Engineer: The site on DksA, a bacterial transcription factor that binds RNA polymerase, mixes aromatic and aliphatic side chains with acidic and basic ones. How does a nanobody cover the oily parts while giving the charges suitable partners?

The target sequence is: MSPLQLEYFRQQLLQWREDLVEESKQTIENLKDEVRDVGDEAERATRETENSLELRTRDRYRKLISKIDSTLKRVDSGDYGYCVDTGEEIGLDRLSARLTAERTLDAQERWEHLQKQMGD

The starting nanobody is: QVQLQESGGGLVQAGGSLRLSCAASGSTADFFHMGWYRQAPGKQRELVAHSTSLGRTYYADSVKGRFTISRDNAKNTVYLQMNSLKPEDTAVYYCNAPVIDEDGEADHYWGQGTQVTVSS

Computed backbone of the complex, before any changes:
Amino acid sequence: MSPLQLEYFRQQLLQWREDLVEESKQTIENLKDEVRDVGDEAERATRETENSLELRTRDRYRKLISKIDSTLKRVDSGDYGYCVDTGEEIGLDRLSARLTAERTLDAQERWEHLQKQMGD
Amino acid sequence: QVQLQESGGGLVQAGGSLRLSCAASGSTADFFHMGWYRQAPGKQRELVAHSTSLGRTYYADSVKGRFTISRDNAKNTVYLQMNSLKPEDTAVYYCNAPVIDEDGEADHYWGQGTQVTVSS
């Protein structure tokens, strides 16, 4: 990976992180505004459904921010773009499809299969 | 399956304008960003602009003040209004949209590209 390519991915990761952080703040503010007392049972059920969707969205954003932070550490350490399992290059096409990729596609499939066995 | 379809490219004289569109299909997709990249022959792909679902925008320095990105979340469509076009803007323009899953993994989807040619 050239220094120009590495800087390209670094700037994409930084921009994404900023956008995710700002969108997460807005989601938190929306939830705070909706904690008011609601007397109608049907209206309350609808609002609880909407809040649940917002919380799942916030959770996805938080997880991605964490992966971006880990990935930025790999950029800084010189490990970005190399498979953590095999040491081989991940490839620009895969990194363009998944900026936070830690593994080649094959290694990722093996890792996910192993995680299912351990988590099940 | 997420599919992105660009349209609106073409040949235009310097100083002219074009409007690119990118429509996303894939009924359950929740796109955080939608945006545009470009790549001239023999050059590295570069980010041109992107927009988040809450309307935050980013522009490359080379296009600030000339290009405007906008987004219609109801249609899952992003637009790029390109004004004051220069020969240096000649490139294939690609639509890009990440999908963030419940595990916080983001996969980027890319369109096939639309050619923009700006003649002097």

Analyst: With each chain numbered sequentially, not by an antibody scheme, CDR1 and CDR3 surround target W16 on a mostly helical surface. CDR2 meets the target's acidic D19 and E23, while CDR3 extends to its basic R60, K67 and R98. All structures and outcomes here are computed, and none has been checked by experiment.

Engineer: What does H33L/Y58V do?

Analyst: The modelled interface improves, and this variant becomes the current lead. In CDR1, H33 packs against and hydrogen-bonds to target W16 and D19, whereas leucine keeps just the W16 packing. In CDR2, valine rests against target Q15 as tyrosine does. A nonpolar neighbour may suit the tryptophan ring, but neither edit can be credited separately.

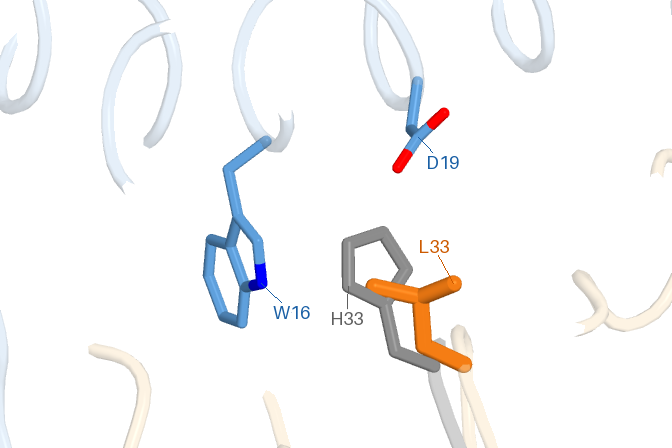
H33L beside target W16 and D19, with the old side chain gray, the new one orange and target residues blue. Throughout, dashed lines are the polar contacts of just the one model drawn; the text counts only contacts that most of the models share.

Engineer: And H108N, in CDR3?

Analyst: It improves the modelled interface and is carried forward. Asparagine preserves the packing against target W16 and A97 and the backbone hydrogen bond with A97. It gives up target L99 but hydrogen-bonds to the backbone of target S96, so a compact amide plausibly fits this loop better. Elsewhere, binder F32 trades target E23 for W16, and binder L54 gains a backbone hydrogen bond to E23.

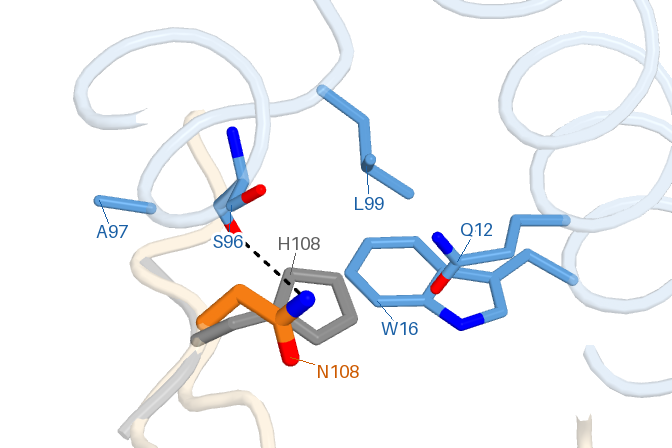
H108N with target Q12, W16, S96, A97 and L99.

Engineer: How does G104T fare in the same loop?

Analyst: The modelled interface deteriorates sharply, so glycine stays. It only grazes target R60, K63, L64 and K67, yet with threonine no reliable binding arrangement is predicted. Lost contacts hardly explain that. The loop may need glycine's backbone freedom or lack room for a branched side chain.

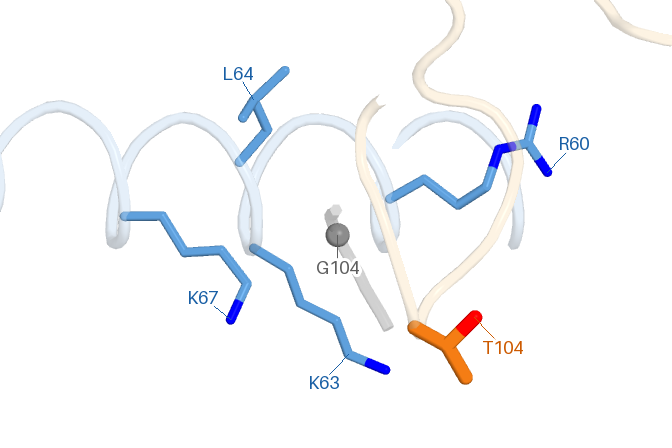
G104T laid onto the earlier design's pose, near target R60, K63, L64 and K67.

Engineer: What about L54I in CDR2?

Analyst: The modelled interface holds steady, and the current lead stands. Isoleucine keeps leucine's contacts with target E23 and Q26 and also reaches E22. Meanwhile, binder T52 stops packing against target E23, and binder W110 loses its hydrogen bond to target S96.

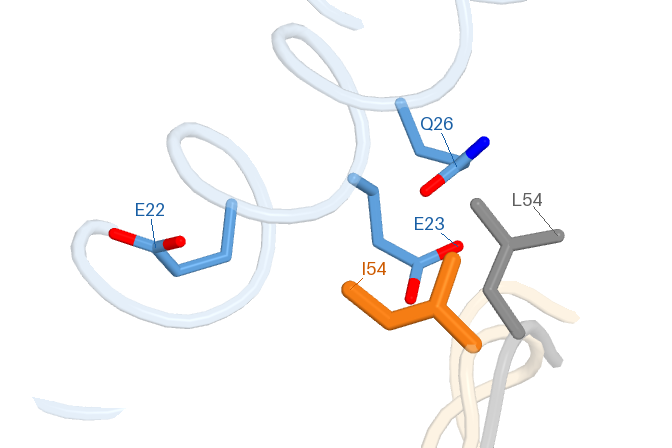
L54I with target E22, E23 and Q26.

Engineer: What happens with E105S in CDR3?

Analyst: Little changes in the modelled interface, so the edit is dropped. Glutamate's packing and salt bridges with target K67 and R98 give way to a serine hydrogen bond to K67, and binder Q44 stops packing against target L4. Those salt bridges may be worth little overall, since pairing charges means stripping water from them.

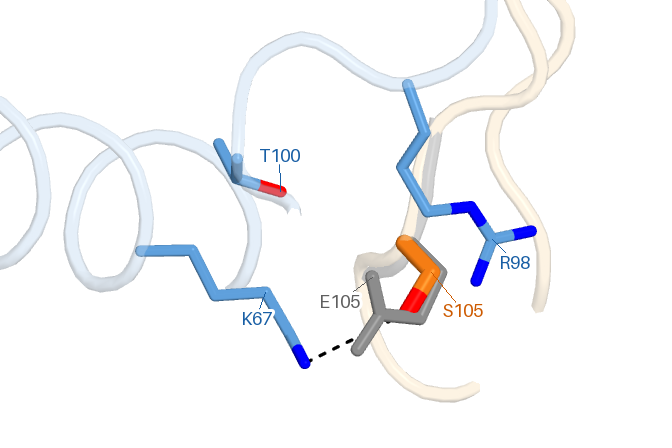
E105S with target K67, R98 and T100.

Engineer: And I100L, also in CDR3?

Analyst: The modelled interface is comparable, and isoleucine remains. Both isomers lie against target R60, Y61 and L64, though leucine loses the backbone hydrogen bond to R60. Binder F32 picks up target L64, while binder Q44 loses a hydrogen bond to target L4. Aliphatic coverage seems more important here than branching.

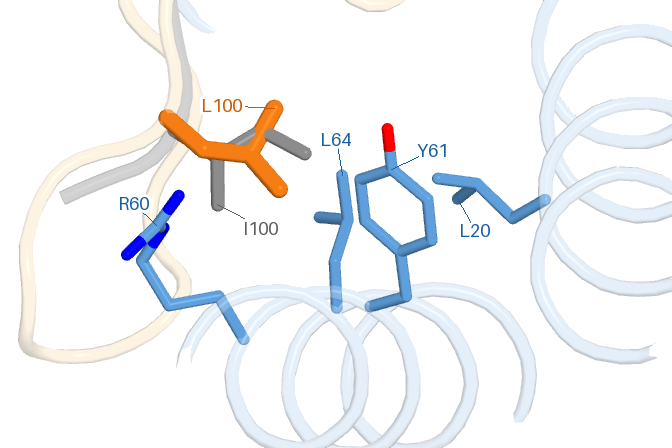
I100L with target L20, R60, Y61 and L64.

Engineer: What does F32W do in CDR1?

Analyst: It leaves the modelled interface about level and is not kept. Either ring sits against target W16, L20 and Y61. Binder D30 gains a hydrogen bond to Y61, but binder Q44 parts from target L4 and binder T52 loses its packing against target E23. The larger ring offers no evident advantage.

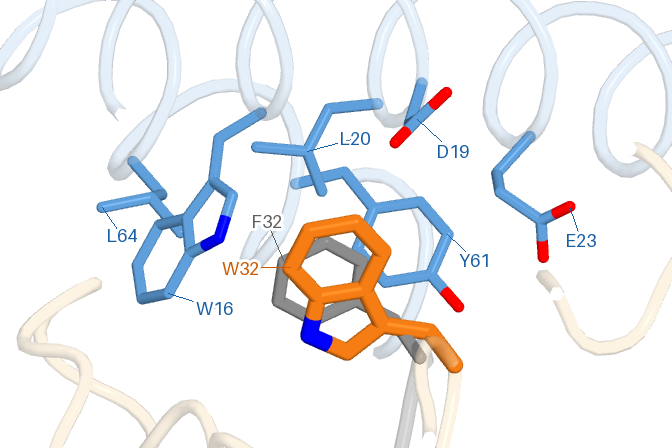
F32W with target W16, D19, L20, E23, Y61 and L64.

Engineer: How about P98L/D101G in CDR3?

Analyst: With this pair the modelled interface improves, giving a new current lead. Leucine, like proline, contacts target W16, and glycine, like aspartate, only brushes target R60. Binder F32 shifts from target W16 to E23, binder S53 gains a backbone hydrogen bond to E23, and binder H50 leaves target Q15. Leucine might cover the tryptophan better, or the loop might settle more easily, but the contacts do not single out either edit.

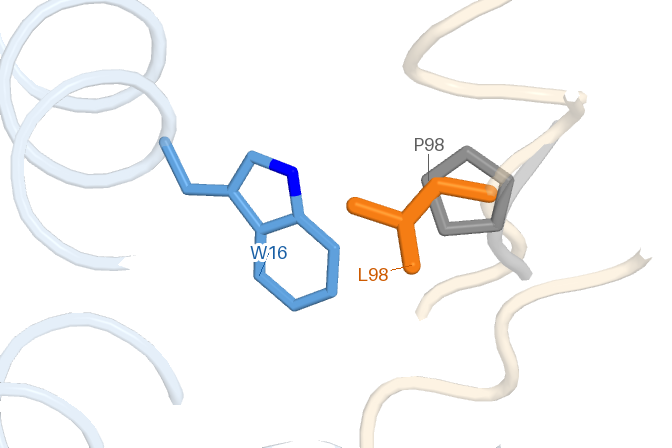
P98L beside target W16.

Engineer: What comes of L54S/V99L?

Analyst: The modelled interface is much the same, so neither edit is retained. Serine hydrogen-bonds to target E23, replacing leucine's backbone bond there and its packing against E23 and Q26. Binder position 99, in CDR3, makes no lasting contact either way. Binder H50 regains target Q15, while binder S53 loses its backbone bond to E23.

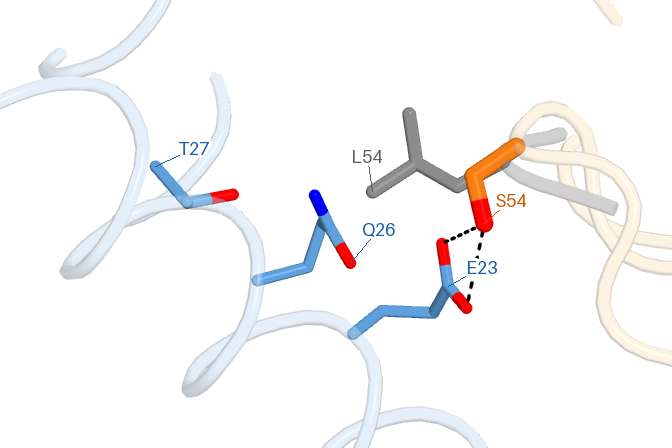
L54S with target E23, Q26 and T27.

Engineer: And S53T in CDR2?

Analyst: There is no real shift in the modelled interface, and serine stays. Threonine retains the backbone hydrogen bond to target E23 but loses the side-chain one, which therefore looks dispensable.

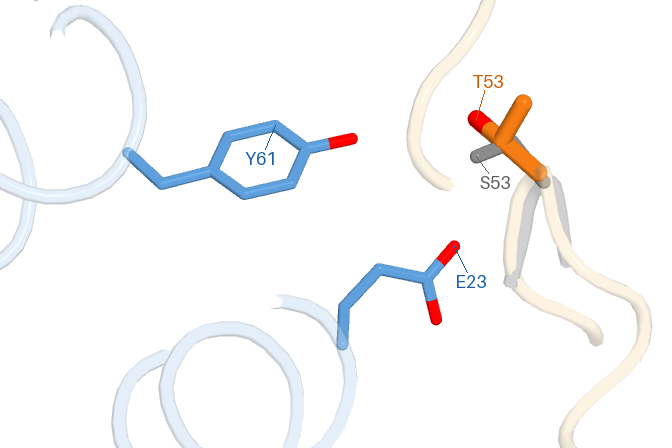
S53T with target E23 and Y61.

Engineer: What if they are combined as S53T/L54S?

Analyst: The modelled interface stays level, leaving the current lead in place. Binder T53 now only skims target E23 and Y61, while binder S54 loses leucine's packing but bonds to E23 through both backbone and side chain. Neighbouring donors can apparently share the job of satisfying that carboxylate.

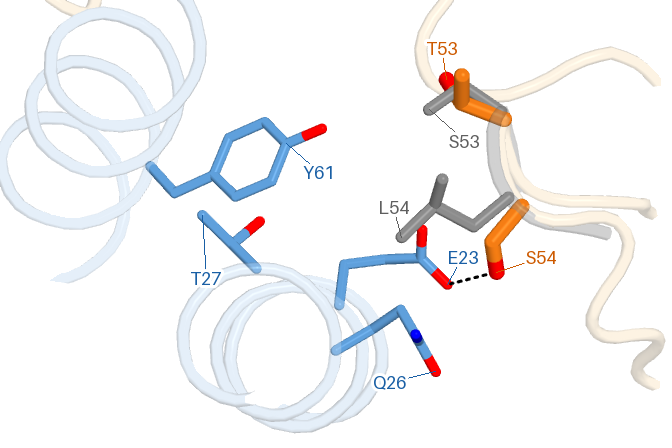
S53T/L54S with target E23, Q26, T27 and Y61.

Engineer: What is the effect of D103S in CDR3?

Analyst: It makes little difference to the modelled interface and is set aside. Both residues make only glancing contact with target K63 and K67, suggesting that a merely nearby negative charge adds little.

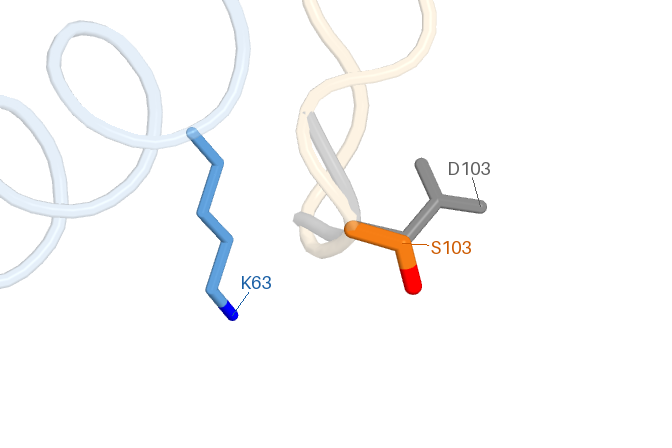
D103S near target K63.

Engineer: And A29E in CDR1?

Analyst: The modelled interface is essentially unchanged, so alanine remains. Neither residue touches the target consistently, and the added charge finds no steady partner there.

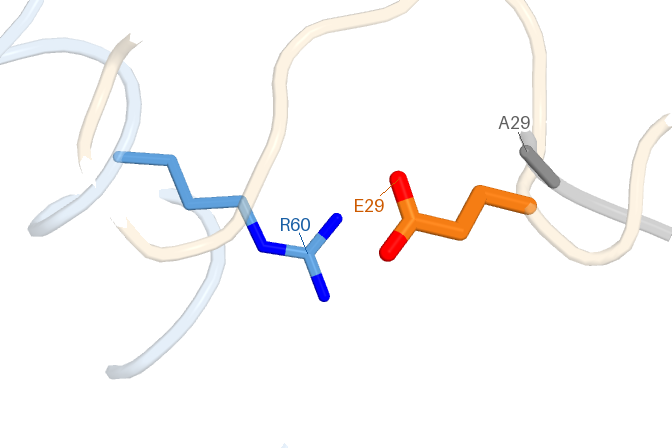
A29E with target R60.

Engineer: How does L54S/D103S compare?

Analyst: Its modelled interface roughly matches the current lead's, and it is not adopted. Binder S54 exchanges leucine's contacts for a side-chain hydrogen bond to target E23, and binder S103 stays at the fringe of the target lysines. Again binder H50 gains target Q15 as binder S53 loses its backbone bond to E23.

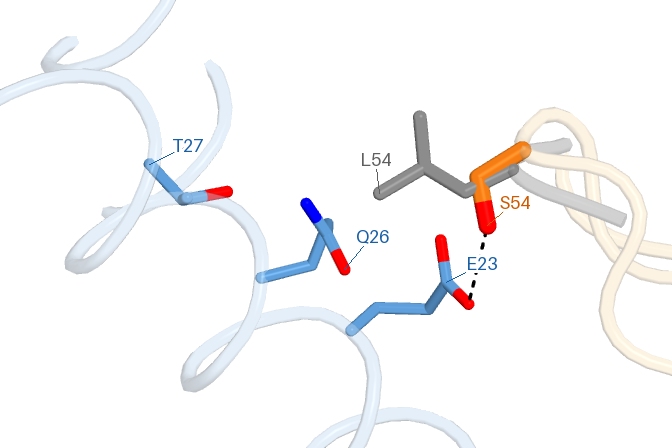
L54S beside target E23, Q26 and T27.

Engineer: What about S53N/N108P?

Analyst: Here the modelled interface deteriorates, and both edits are discarded. Binder N53 keeps only the backbone bond to target E23. Proline still touches target A97 but loses the packing against target W16 and the hydrogen bonds to S96 and A97. Binder L33 also leaves W16, and framework residues Q44 and R45 leave target Y8. Proline cannot donate hydrogen bonds, making it the likelier cause, although no variant isolates it.

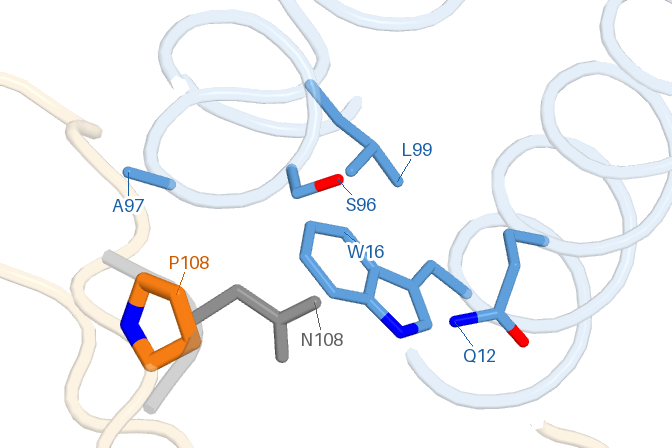
N108P with target Q12, W16, S96, A97 and L99.

Engineer: And L54S by itself?

Analyst: The modelled interface neither improves nor deteriorates appreciably, so leucine stays. Serine's hydrogen bond to target E23 replaces leucine's packing and backbone bond, binder H50 gains target Q15, and binder S53 loses its backbone bond to E23. Polar and nonpolar options appear about equivalent here.

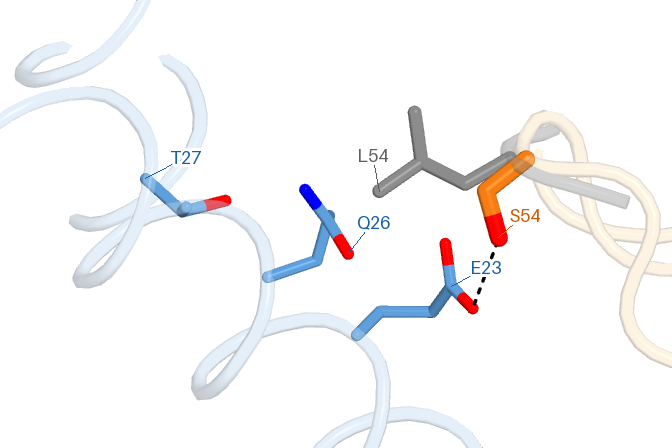
L54S alongside target E23, Q26 and T27.

Engineer: Which design is best overall?

Analyst: The one carrying H33L/Y58V/P98L/D101G/H108N. Its modelled interface improves greatly on the start and is predicted with confidence.

Its sequence is: QVQLQESGGGLVQAGGSLRLSCAASGSTADFFLMGWYRQAPGKQRELVAHSTSLGRTVYADSVKGRFTISRDNAKNTVYLQMNSLKPEDTAVYYCNALVIGEDGEADNYWGQGTQVTVSS

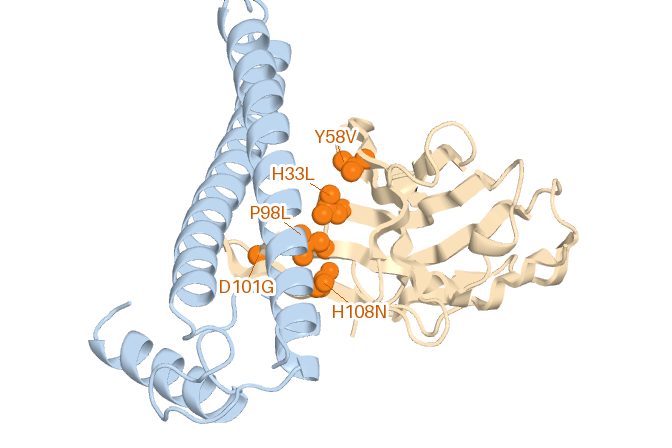
The whole final complex, with the target pale blue, the binder pale orange and side chains that differ from the start as orange spheres.

Engineer: So what does this target want from a binder?

Analyst: The predictions favor nonpolar side chains around target W16, supplied by binder L33, L98 and A106. The adjoining patch of target L20, Y61 and L64 takes an aromatic at binder position 32 and an aliphatic residue at 100. Asparagine is favored at binder position 108, bonding to the backbone of target S96 and A97. CDR2 supplies hydrogen-bond donors and R56 to meet the target's acidic stretch, with some latitude at binder positions 53 and 54.

Acidic CDR3 residues complement target K67 and R98, though the charge at binder position 105 appears optional. Extra bulk at binder position 32 or charge at 29 brings no predicted gain. The predictions argue against replacing binder G104, at least with threonine, and more tentatively against proline at binder position 108.